# Reshaping a minibinder against an Arthrobacter NTF2 family protein

The target is a nuclear transport factor 2 (NTF2) family protein from Arthrobacter, and the binder is a 92-residue helical miniprotein. Every structure here, and every gain, loss or neutral effect, is a computational estimate rather than a measurement.

Target sequence: MQALIEGDLATLAQLCDDRLVYTHSVGRRDSKESLLESLRSGTVRYHRMKHDLEEVLQVGDGAWISGRMCAEITSRGQRRQLDTLTTSVWIRPGCDWKLLAFHTTTRAD

Starting binder: GLRKQIRSQKRILRYAIRILEELEEYEEFEEDEDLKETKKIAKKMLKMLDKLEKDENLNSRPVMVFLAIVAQIAMLLFMQIQALKLKIKEKQ

Folding the sequences together gives this model.
Amino acid sequence: MQALIEGDLATLAQLCDDRLVYTHSVGRRDSKESLLESLRSGTVRYHRMKHDLEEVLQVGDGAWISGRMCAEITSRGQRRQLDTLTTSVWIRPGCDWKLLAFHTTTRAD
Amino acid sequence: GLRKQIRSQKRILRYAIRILEELEEYEEFEEDEDLKETKKIAKKMLKMLDKLEKDENLNSRPVMVFLAIVAQIAMLLFMQIQALKLKIKEKQ
Repeated sequence: MQALIEGDLATLAQLCDDRLVYTHSVGRRDSKESLLESLRSGTVRYHRMKHDLEEVLQVGDGAWISGRMCAEITSRGQRRQLDTLTTSVWIRPGCDWKLLAFHTTTRAD
Repeated sequence: GLRKQIRSQKRILRYAIRILEELEEYEEFEEDEDLKETKKIAKKMLKMLDKLEKDENLNSRPVMVFLAIVAQIAMLLFMQIQALKLKIKEKQ
């Protein structure tokens, strides 16, 4: 159990650029370090998540992915149902894609 | 190159599948549809990467786009895996 916990967060860290800006739909931002800590501690938990990708645009070594994320989360002790539009930006500073930005906003009906 | 990136992402997905299979051994997940769906997604991506690795005529541009999609799915998988693991920790 302990090794599995450390290994999955290390894998997530590998997928993120050190300059990551993660914007939550409630208007709060995390860096790579604060995002990983909130996941480690359970301050933010993604219980259920469905992510529908809508567009992918590649320009050079960058990729922009837009989509819709429906999720059930716990955030700071509160259970929430999310329905958001998402934009992510991925870069390849070496050979592997790394997340540079992830931005969510609550859908308007 | 490109095949090295494919192999790197395959390792990530195999690791996710291994974690999910270990989590399935817990009674808490006997009928957990989130875990089943998460594992299906990981296995589907792994199969597609297997086919790409064996393809002698890789076109780098569409393959690079697909690898970005796989990276995003992997990120979301590991965020959800963390939540599943914390469920077990809380019951111990």

The binder's third helix supplies most of the interface, running across the target's strands and alongside its helices. The first helix lies near the target's N-terminal helices and a loop, while the second contributes a salt bridge.

Each design mutates the parent sequence, meaning the best so far. Residues belong to the binder unless identified as the target's.

## 1. Met75→Lys

Met75, midway along the third helix, rests against target Trp90, Leu99 and Phe102. The predicted effect of Met75→Lys on binding is strongly detrimental. No reliable bound arrangement emerges, probably because a charge is costly to bury among these hydrophobic side chains. Methionine stays.

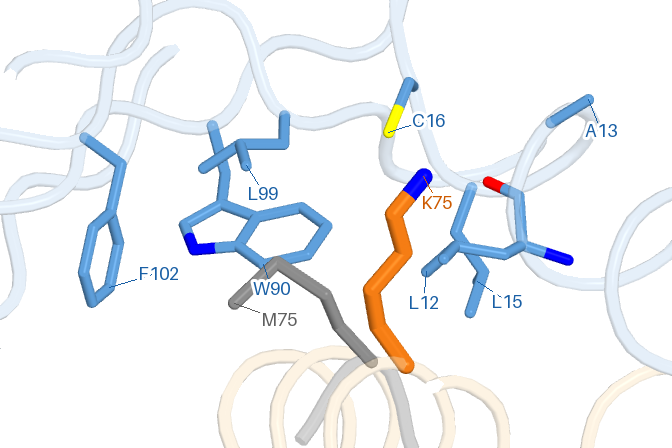
Met75→Lys overlaid on the parent's pose near target Trp90, Leu99 and Phe102, with the old side chain gray, the new one orange and target residues blue. The close-ups each come from a single predicted structure, whose polar contacts are dashed; a bond that most other predictions lack is treated as absent in the text.

## 2. Phe78→Gln

Phe78, in the third helix, contacts target Asp8 and Thr11. With Phe78→Gln in place, the binder is expected to hold the target about as before. Glutamine meets target Thr11 and Leu12, suggesting that this partly polar site does not require a ring. The parent sequence is kept.

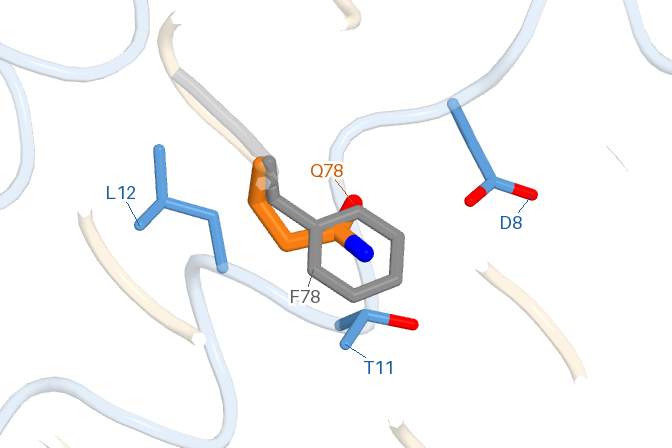
Phe78→Gln beside target Asp8, Thr11 and Leu12.

## 3. Ala68→Gly + Ala71→Glu + Ala83→Pro

These third-helix alanines touch the target at Trp97 (Ala68), Trp90 (Ala71), and Arg45 and Tyr46 (Ala83). The computed outcome is a greatly destabilized complex, and the mutations are dropped. The binder cannot be placed with confidence. Glycine and proline both disfavor helices, and glutamate brings charge against a tryptophan, so any of them could be responsible.

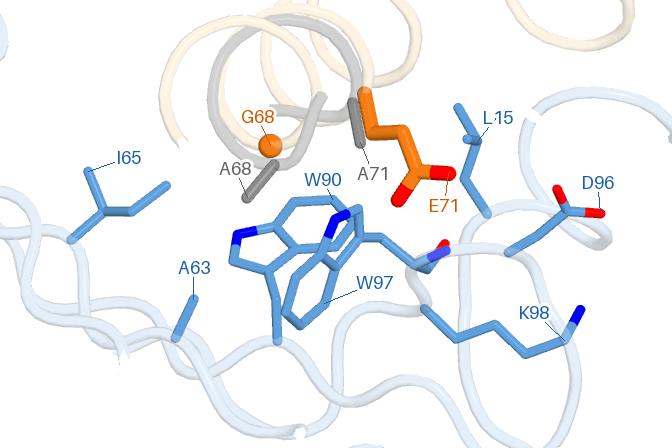
Ala71→Glu and Ala68→Gly overlaid on the parent's pose near target Trp90 and Trp97.

## 4. Ala83→Val

Ala83 sits against the target strand bearing Arg45 and Tyr46. What Ala83→Val produces is much weaker predicted binding, so alanine stays. Valine contacts target Tyr46 and His47, and farther away Gln72 loses its hydrogen bond to target His51. A branched side chain may be too bulky here, nudging the helix out of position.

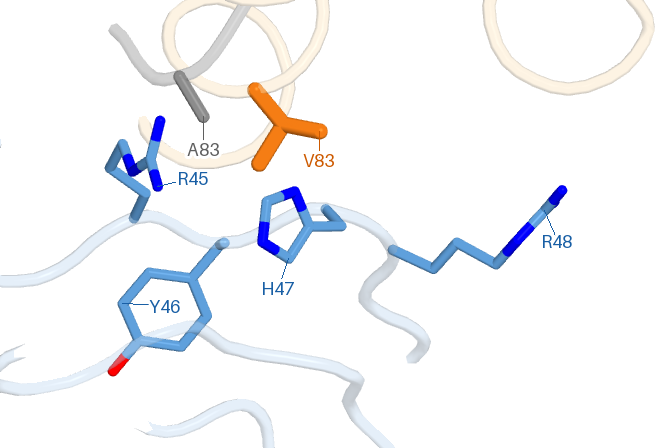
Ala83→Val beside target Arg45, Tyr46 and His47.

## 5. Val65→Ile

Val65, early in the third helix, leans on target Val56 and Gln58. The modelled effect of Val65→Ile on binding is favorable. Isoleucine keeps the same partners, and its extra carbon plausibly fills the space against them more fully. This becomes the parent sequence.

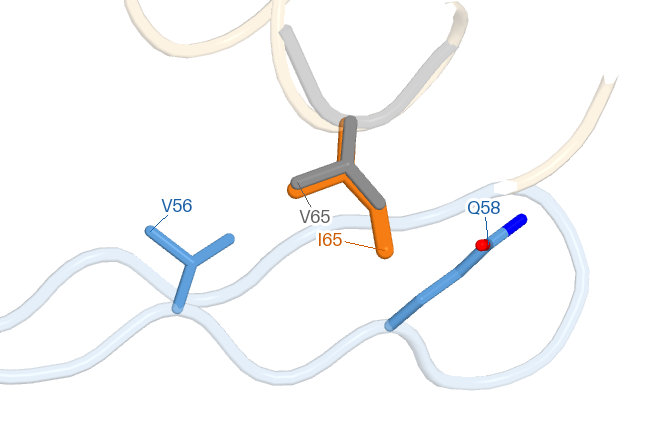
Val65→Ile against target Val56 and Gln58.

## 6. Gln5→Asn + Ile69→Val

In the first helix, Gln5 hydrogen-bonds to target Arg92 and the Cys95 backbone; in the third, Ile69 covers target Leu53 and Val56. With both shortened, the binder is predicted to bind much as before. Asparagine trades target Arg92 for Asp96, while valine only grazes its neighbors. Small gains and losses may cancel, and neither mutation is retained.

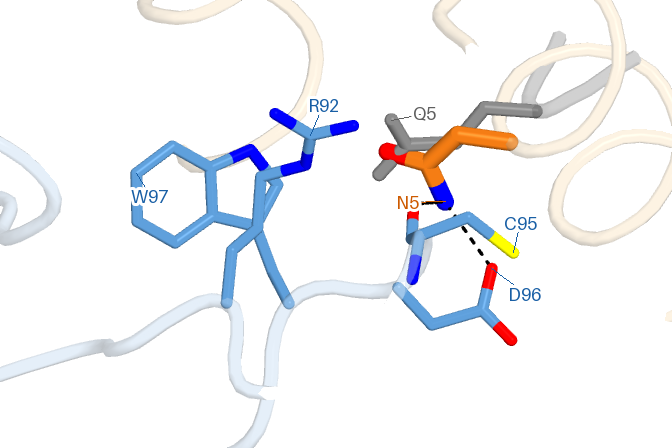
Gln5→Asn near target Arg92, Cys95 and Asp96.

## 7. Gln72→Ser + Met75→Phe

Gln72, in the third helix, hydrogen-bonds to target His51, Ser88 and Trp90, while Met75 contacts target Trp90 and Leu99. The predicted outcome is a more stable complex, and both mutations are carried forward.

Serine gives up those hydrogen bonds but still touches target Trp90. Phenylalanine keeps methionine's partners and also reaches target Leu12, Cys16 and Tyr22. Fuller occupation of this hydrophobic pocket is a likely explanation, though the two contributions cannot be separated.

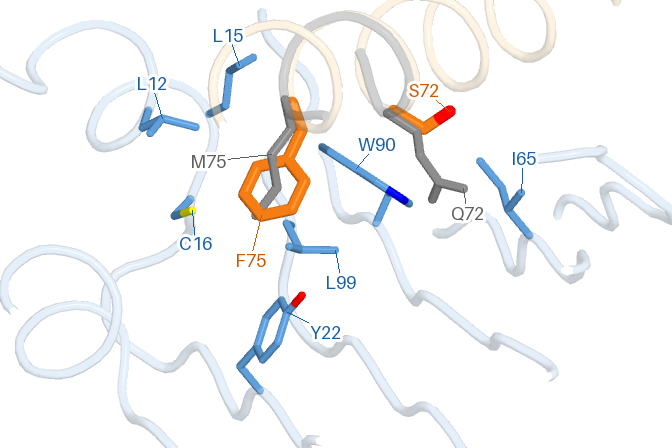
Met75→Phe and Gln72→Ser among target Leu12, Cys16, Tyr22, Trp90 and Leu99.

## 8. Ile19→Thr

Ile19, in the first helix, just brushes target Leu4. Ile19→Thr yields weaker predicted binding and is discarded. Threonine makes only glancing contact with target Asp8, and Gln80 loses its hydrogen bond to the target's His47 backbone. The local contacts explain little; isoleucine may help hold the binder's own helices together.

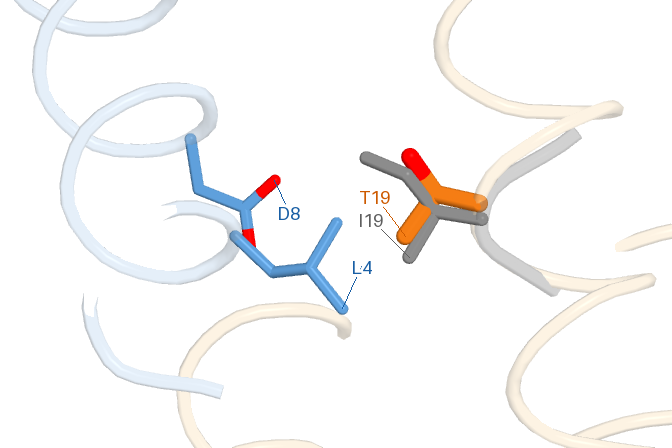
Ile19→Thr near target Leu4 and Asp8.

## 9. Asp34→Ile + Phe75→Tyr

Asp34, in the second helix, forms a salt bridge with target Arg48, and Phe75 fills the pocket by target Trp90. The computed effect of the pair on binding is severely detrimental, leaving the parent sequence in place. No dependable complex is obtained. Isoleucine cannot form the salt bridge, and tyrosine would push a hydroxyl into largely nonpolar surroundings; either or both may matter.

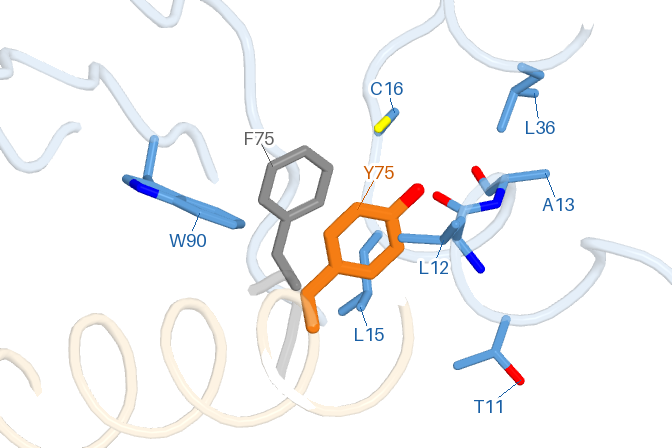
Phe75→Tyr overlaid on the parent's pose near target Leu12, Cys16 and Trp90.

## 10. Lys4→Arg + Met64→Asp + Phe78→Ala

Lys4, in the first helix, has no lasting target contact. Met64, in the third, lies against target Arg92 and Trp97, and Phe78 against target Thr11 and Leu12. With these mutations, the binder is expected to bind far more loosely, so they are set aside.

Arginine skims target Cys95 and Asp96, and alanine retains target Leu12. Aspartate forms a salt bridge with target Arg92 and keeps the backbone hydrogen bond to target Trp97, but loses methionine's packing. The new ion pair may not repay that loss, although no mutation is tested alone.

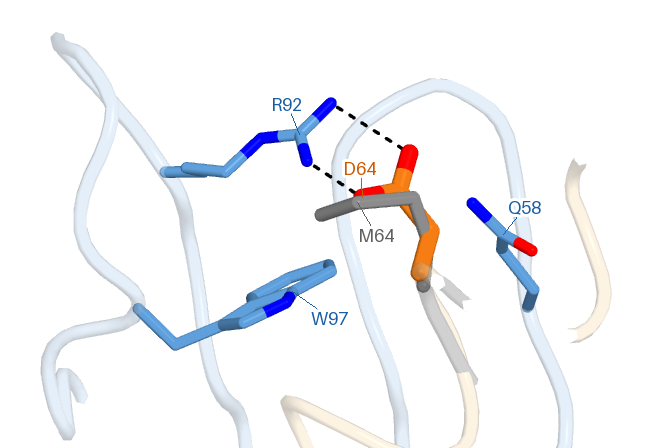
Met64→Asp beside target Arg92 and Trp97.

## 11. Leu23→Phe + Arg61→Asn + Ala68→Gly

Leu23, in the first helix, contacts target Ile5. In the third, Arg61 grazes target Gln58 and Ala68 rests on target Trp97. The modelled outcome is a far less stable complex, and the parent sequence stands.

Phenylalanine and asparagine keep similar contacts, while glycine nearly loses touch with target Trp97. Removing a methyl group and loosening the helix could be costly, but the other mutations remain suspects.

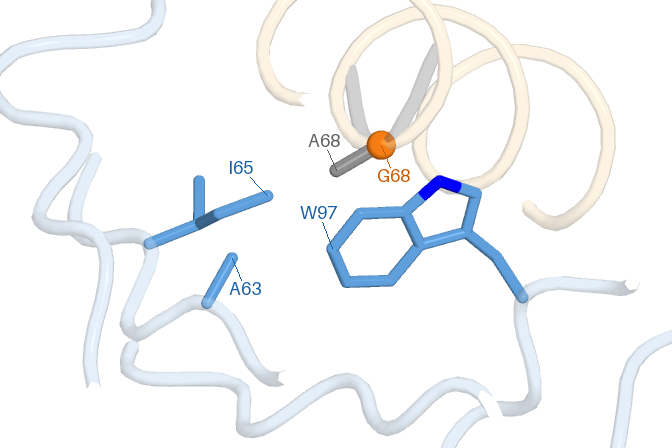
Ala68→Gly near target Ala63, Ile65 and Trp97.

## 12. Asp34→Trp

Asp34 pairs with the positive charge of target Arg48. What Asp34→Trp produces is weaker computed binding. Despite its size, tryptophan makes only marginal contact with target Arg48 and Met49, which apparently cannot replace the salt bridge. Aspartate stays.

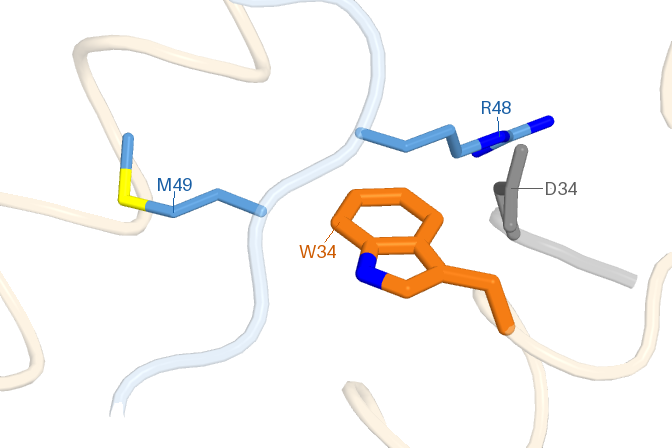
Asp34→Trp beside target Arg48 and Met49.

## 13. Lys4→Arg + Phe78→Ala + Lys85→Ile

Lys4 lacks a regular partner, Phe78 touches target Thr11 and Leu12, and Lys85, late in the third helix, touches target Ile5. The predicted effect of the combination on binding is favorable, making it the parent sequence.

Arginine forms a salt bridge with target Asp96 and a hydrogen bond to the target's Gly94 backbone. Alanine keeps target Leu12, and isoleucine covers target Leu4 and Ile5, a sensible hydrophobic match. Design 10 shares the first two mutations, so the contrast points to Met64→Asp hurting there, Lys85→Ile helping here, or both.

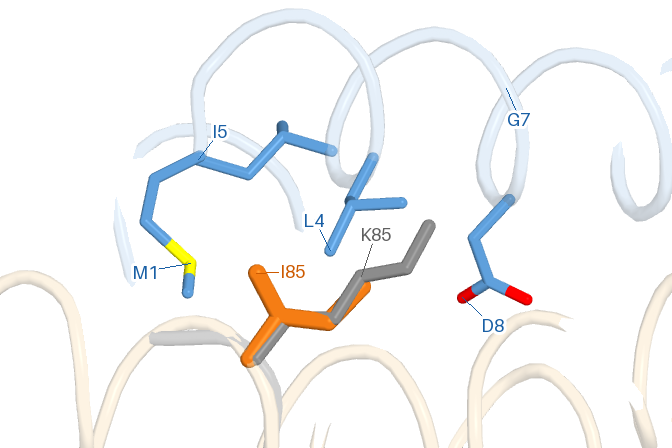
Lys85→Ile beside target Leu4, Ile5 and Asp8.

## 14. Ser8→Phe + Tyr15→Arg + Ala71→Ser

In the first helix, Ser8 hydrogen-bonds to target Gln14 and Tyr15 lies over target Gly7; in the third, Ala71 touches target Trp90. Carrying all three mutations, the binder is predicted to bind roughly as before.

Phenylalanine meets target Asp96, arginine hydrogen-bonds to target Thr11 and Gln14, and serine stays against target Trp90. The first helix seems to swap one set of contacts for a comparable one. The parent sequence is unchanged.

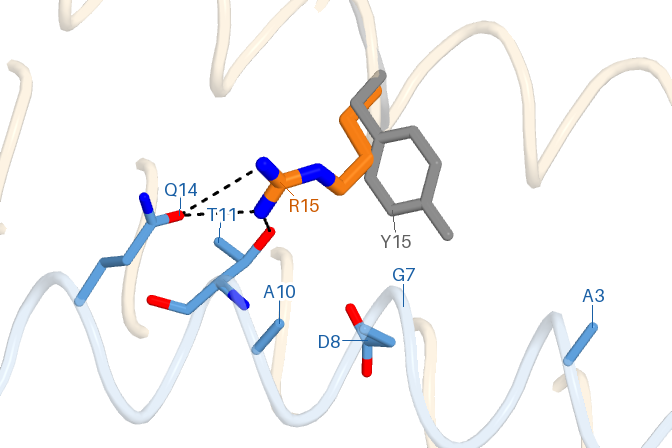
Tyr15→Arg near target Gly7, Thr11 and Gln14.

## 15. Arg61→Leu + Ile81→Phe + Gln92→Lys

In the third helix, Arg61 lightly touches target Gln58 and Ile81 contacts target Asp8; the terminal Gln92 brushes target Met1. The computed outcome is a strongly destabilized complex, so none is kept.

Leucine settles against target Gln58, phenylalanine stays by target Asp8, and lysine finds no steady partner. Elsewhere, Asp34 loses its packing with target Arg48. These contacts do not clearly account for so large a drop.

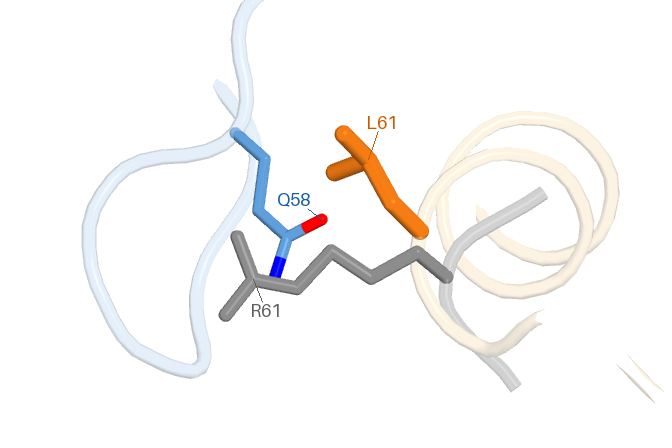
Arg61→Leu beside target Gln58.

## 16. Ser72→Glu + Ala74→Trp + Met79→Thr

Along the third helix, Ser72 touches target Trp90, Ala74 grazes target Leu15, and Met79 contacts target Leu39 and Tyr46. Together the mutations produce much weaker predicted binding and are discarded.

Glutamate restores hydrogen bonds to target His51, Ser88 and Trp90, tryptophan lies against target Thr11 and Leu15, and threonine keeps methionine's partners. Burying a charge, crowding the helix or shortening a hydrophobic side chain could each outweigh the added contacts.

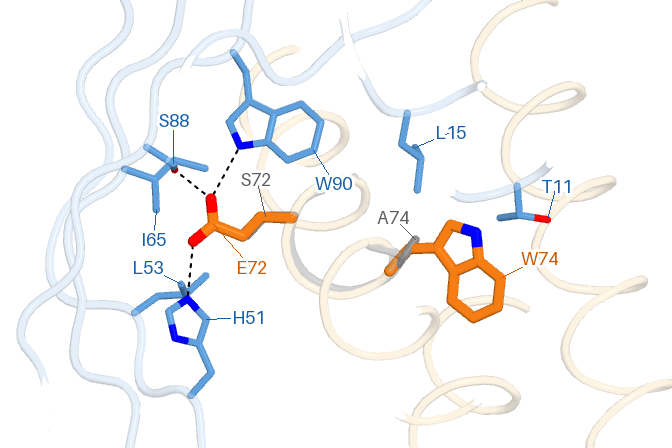
Ser72→Glu and Ala74→Trp near target Thr11, Leu15, His51, Ser88 and Trp90.

## What this target wants from a binder

The best binder is design 13, carrying Lys4→Arg + Val65→Ile + Gln72→Ser + Met75→Phe + Phe78→Ala + Lys85→Ile. It is predicted to bind far better than the starting design, with a confidently modelled interface.

Final binder: GLRRQIRSQKRILRYAIRILEELEEYEEFEEDEDLKETKKIAKKMLKMLDKLEKDENLNSRPVMIFLAIVASIAFLLAMQIQALILKIKEKQ

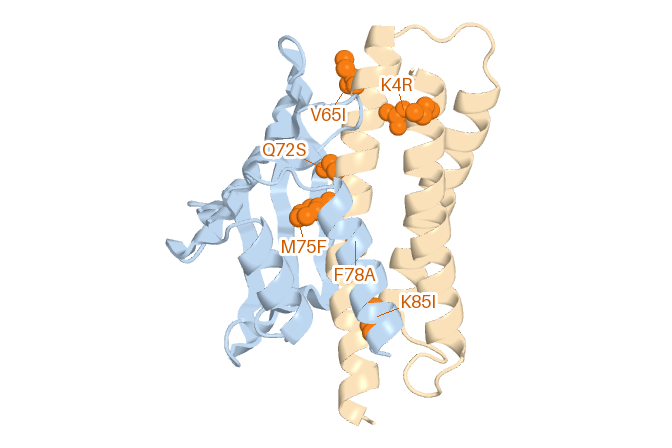
The final complex, with the target pale blue, the binder pale orange and side chains that differ from the start as orange spheres.

The predictions favor a largely hydrophobic third helix. Phe75 occupies the pocket around target Leu12, Tyr22 and Trp90, with Ile65 against target Val56, Met64 against target Trp97, Met79 against target Leu39 and Tyr46, and Ile85 against target Leu4 and Ile5. Small side chains fit between them: alanine at 68, 71, 78 and 83, and serine at 72. Toward the edges, the preferred design pairs Asp34 with target Arg48 and Arg4 with target Asp96. Of these choices, only Ile65, Ala83 and Asp34 beat an alternative in a single-mutation comparison, as does Ile19 in the first helix.

The predictions argue against lysine at 75, valine at 83, threonine at 19 and giving up the acid at 34. Less certainly, because they appear only in combinations, they discourage tyrosine at 75, acids at 64, 71 and 72, and glycine or proline within the third helix. Close nonpolar fit appears to count for more here than extra hydrogen bonds.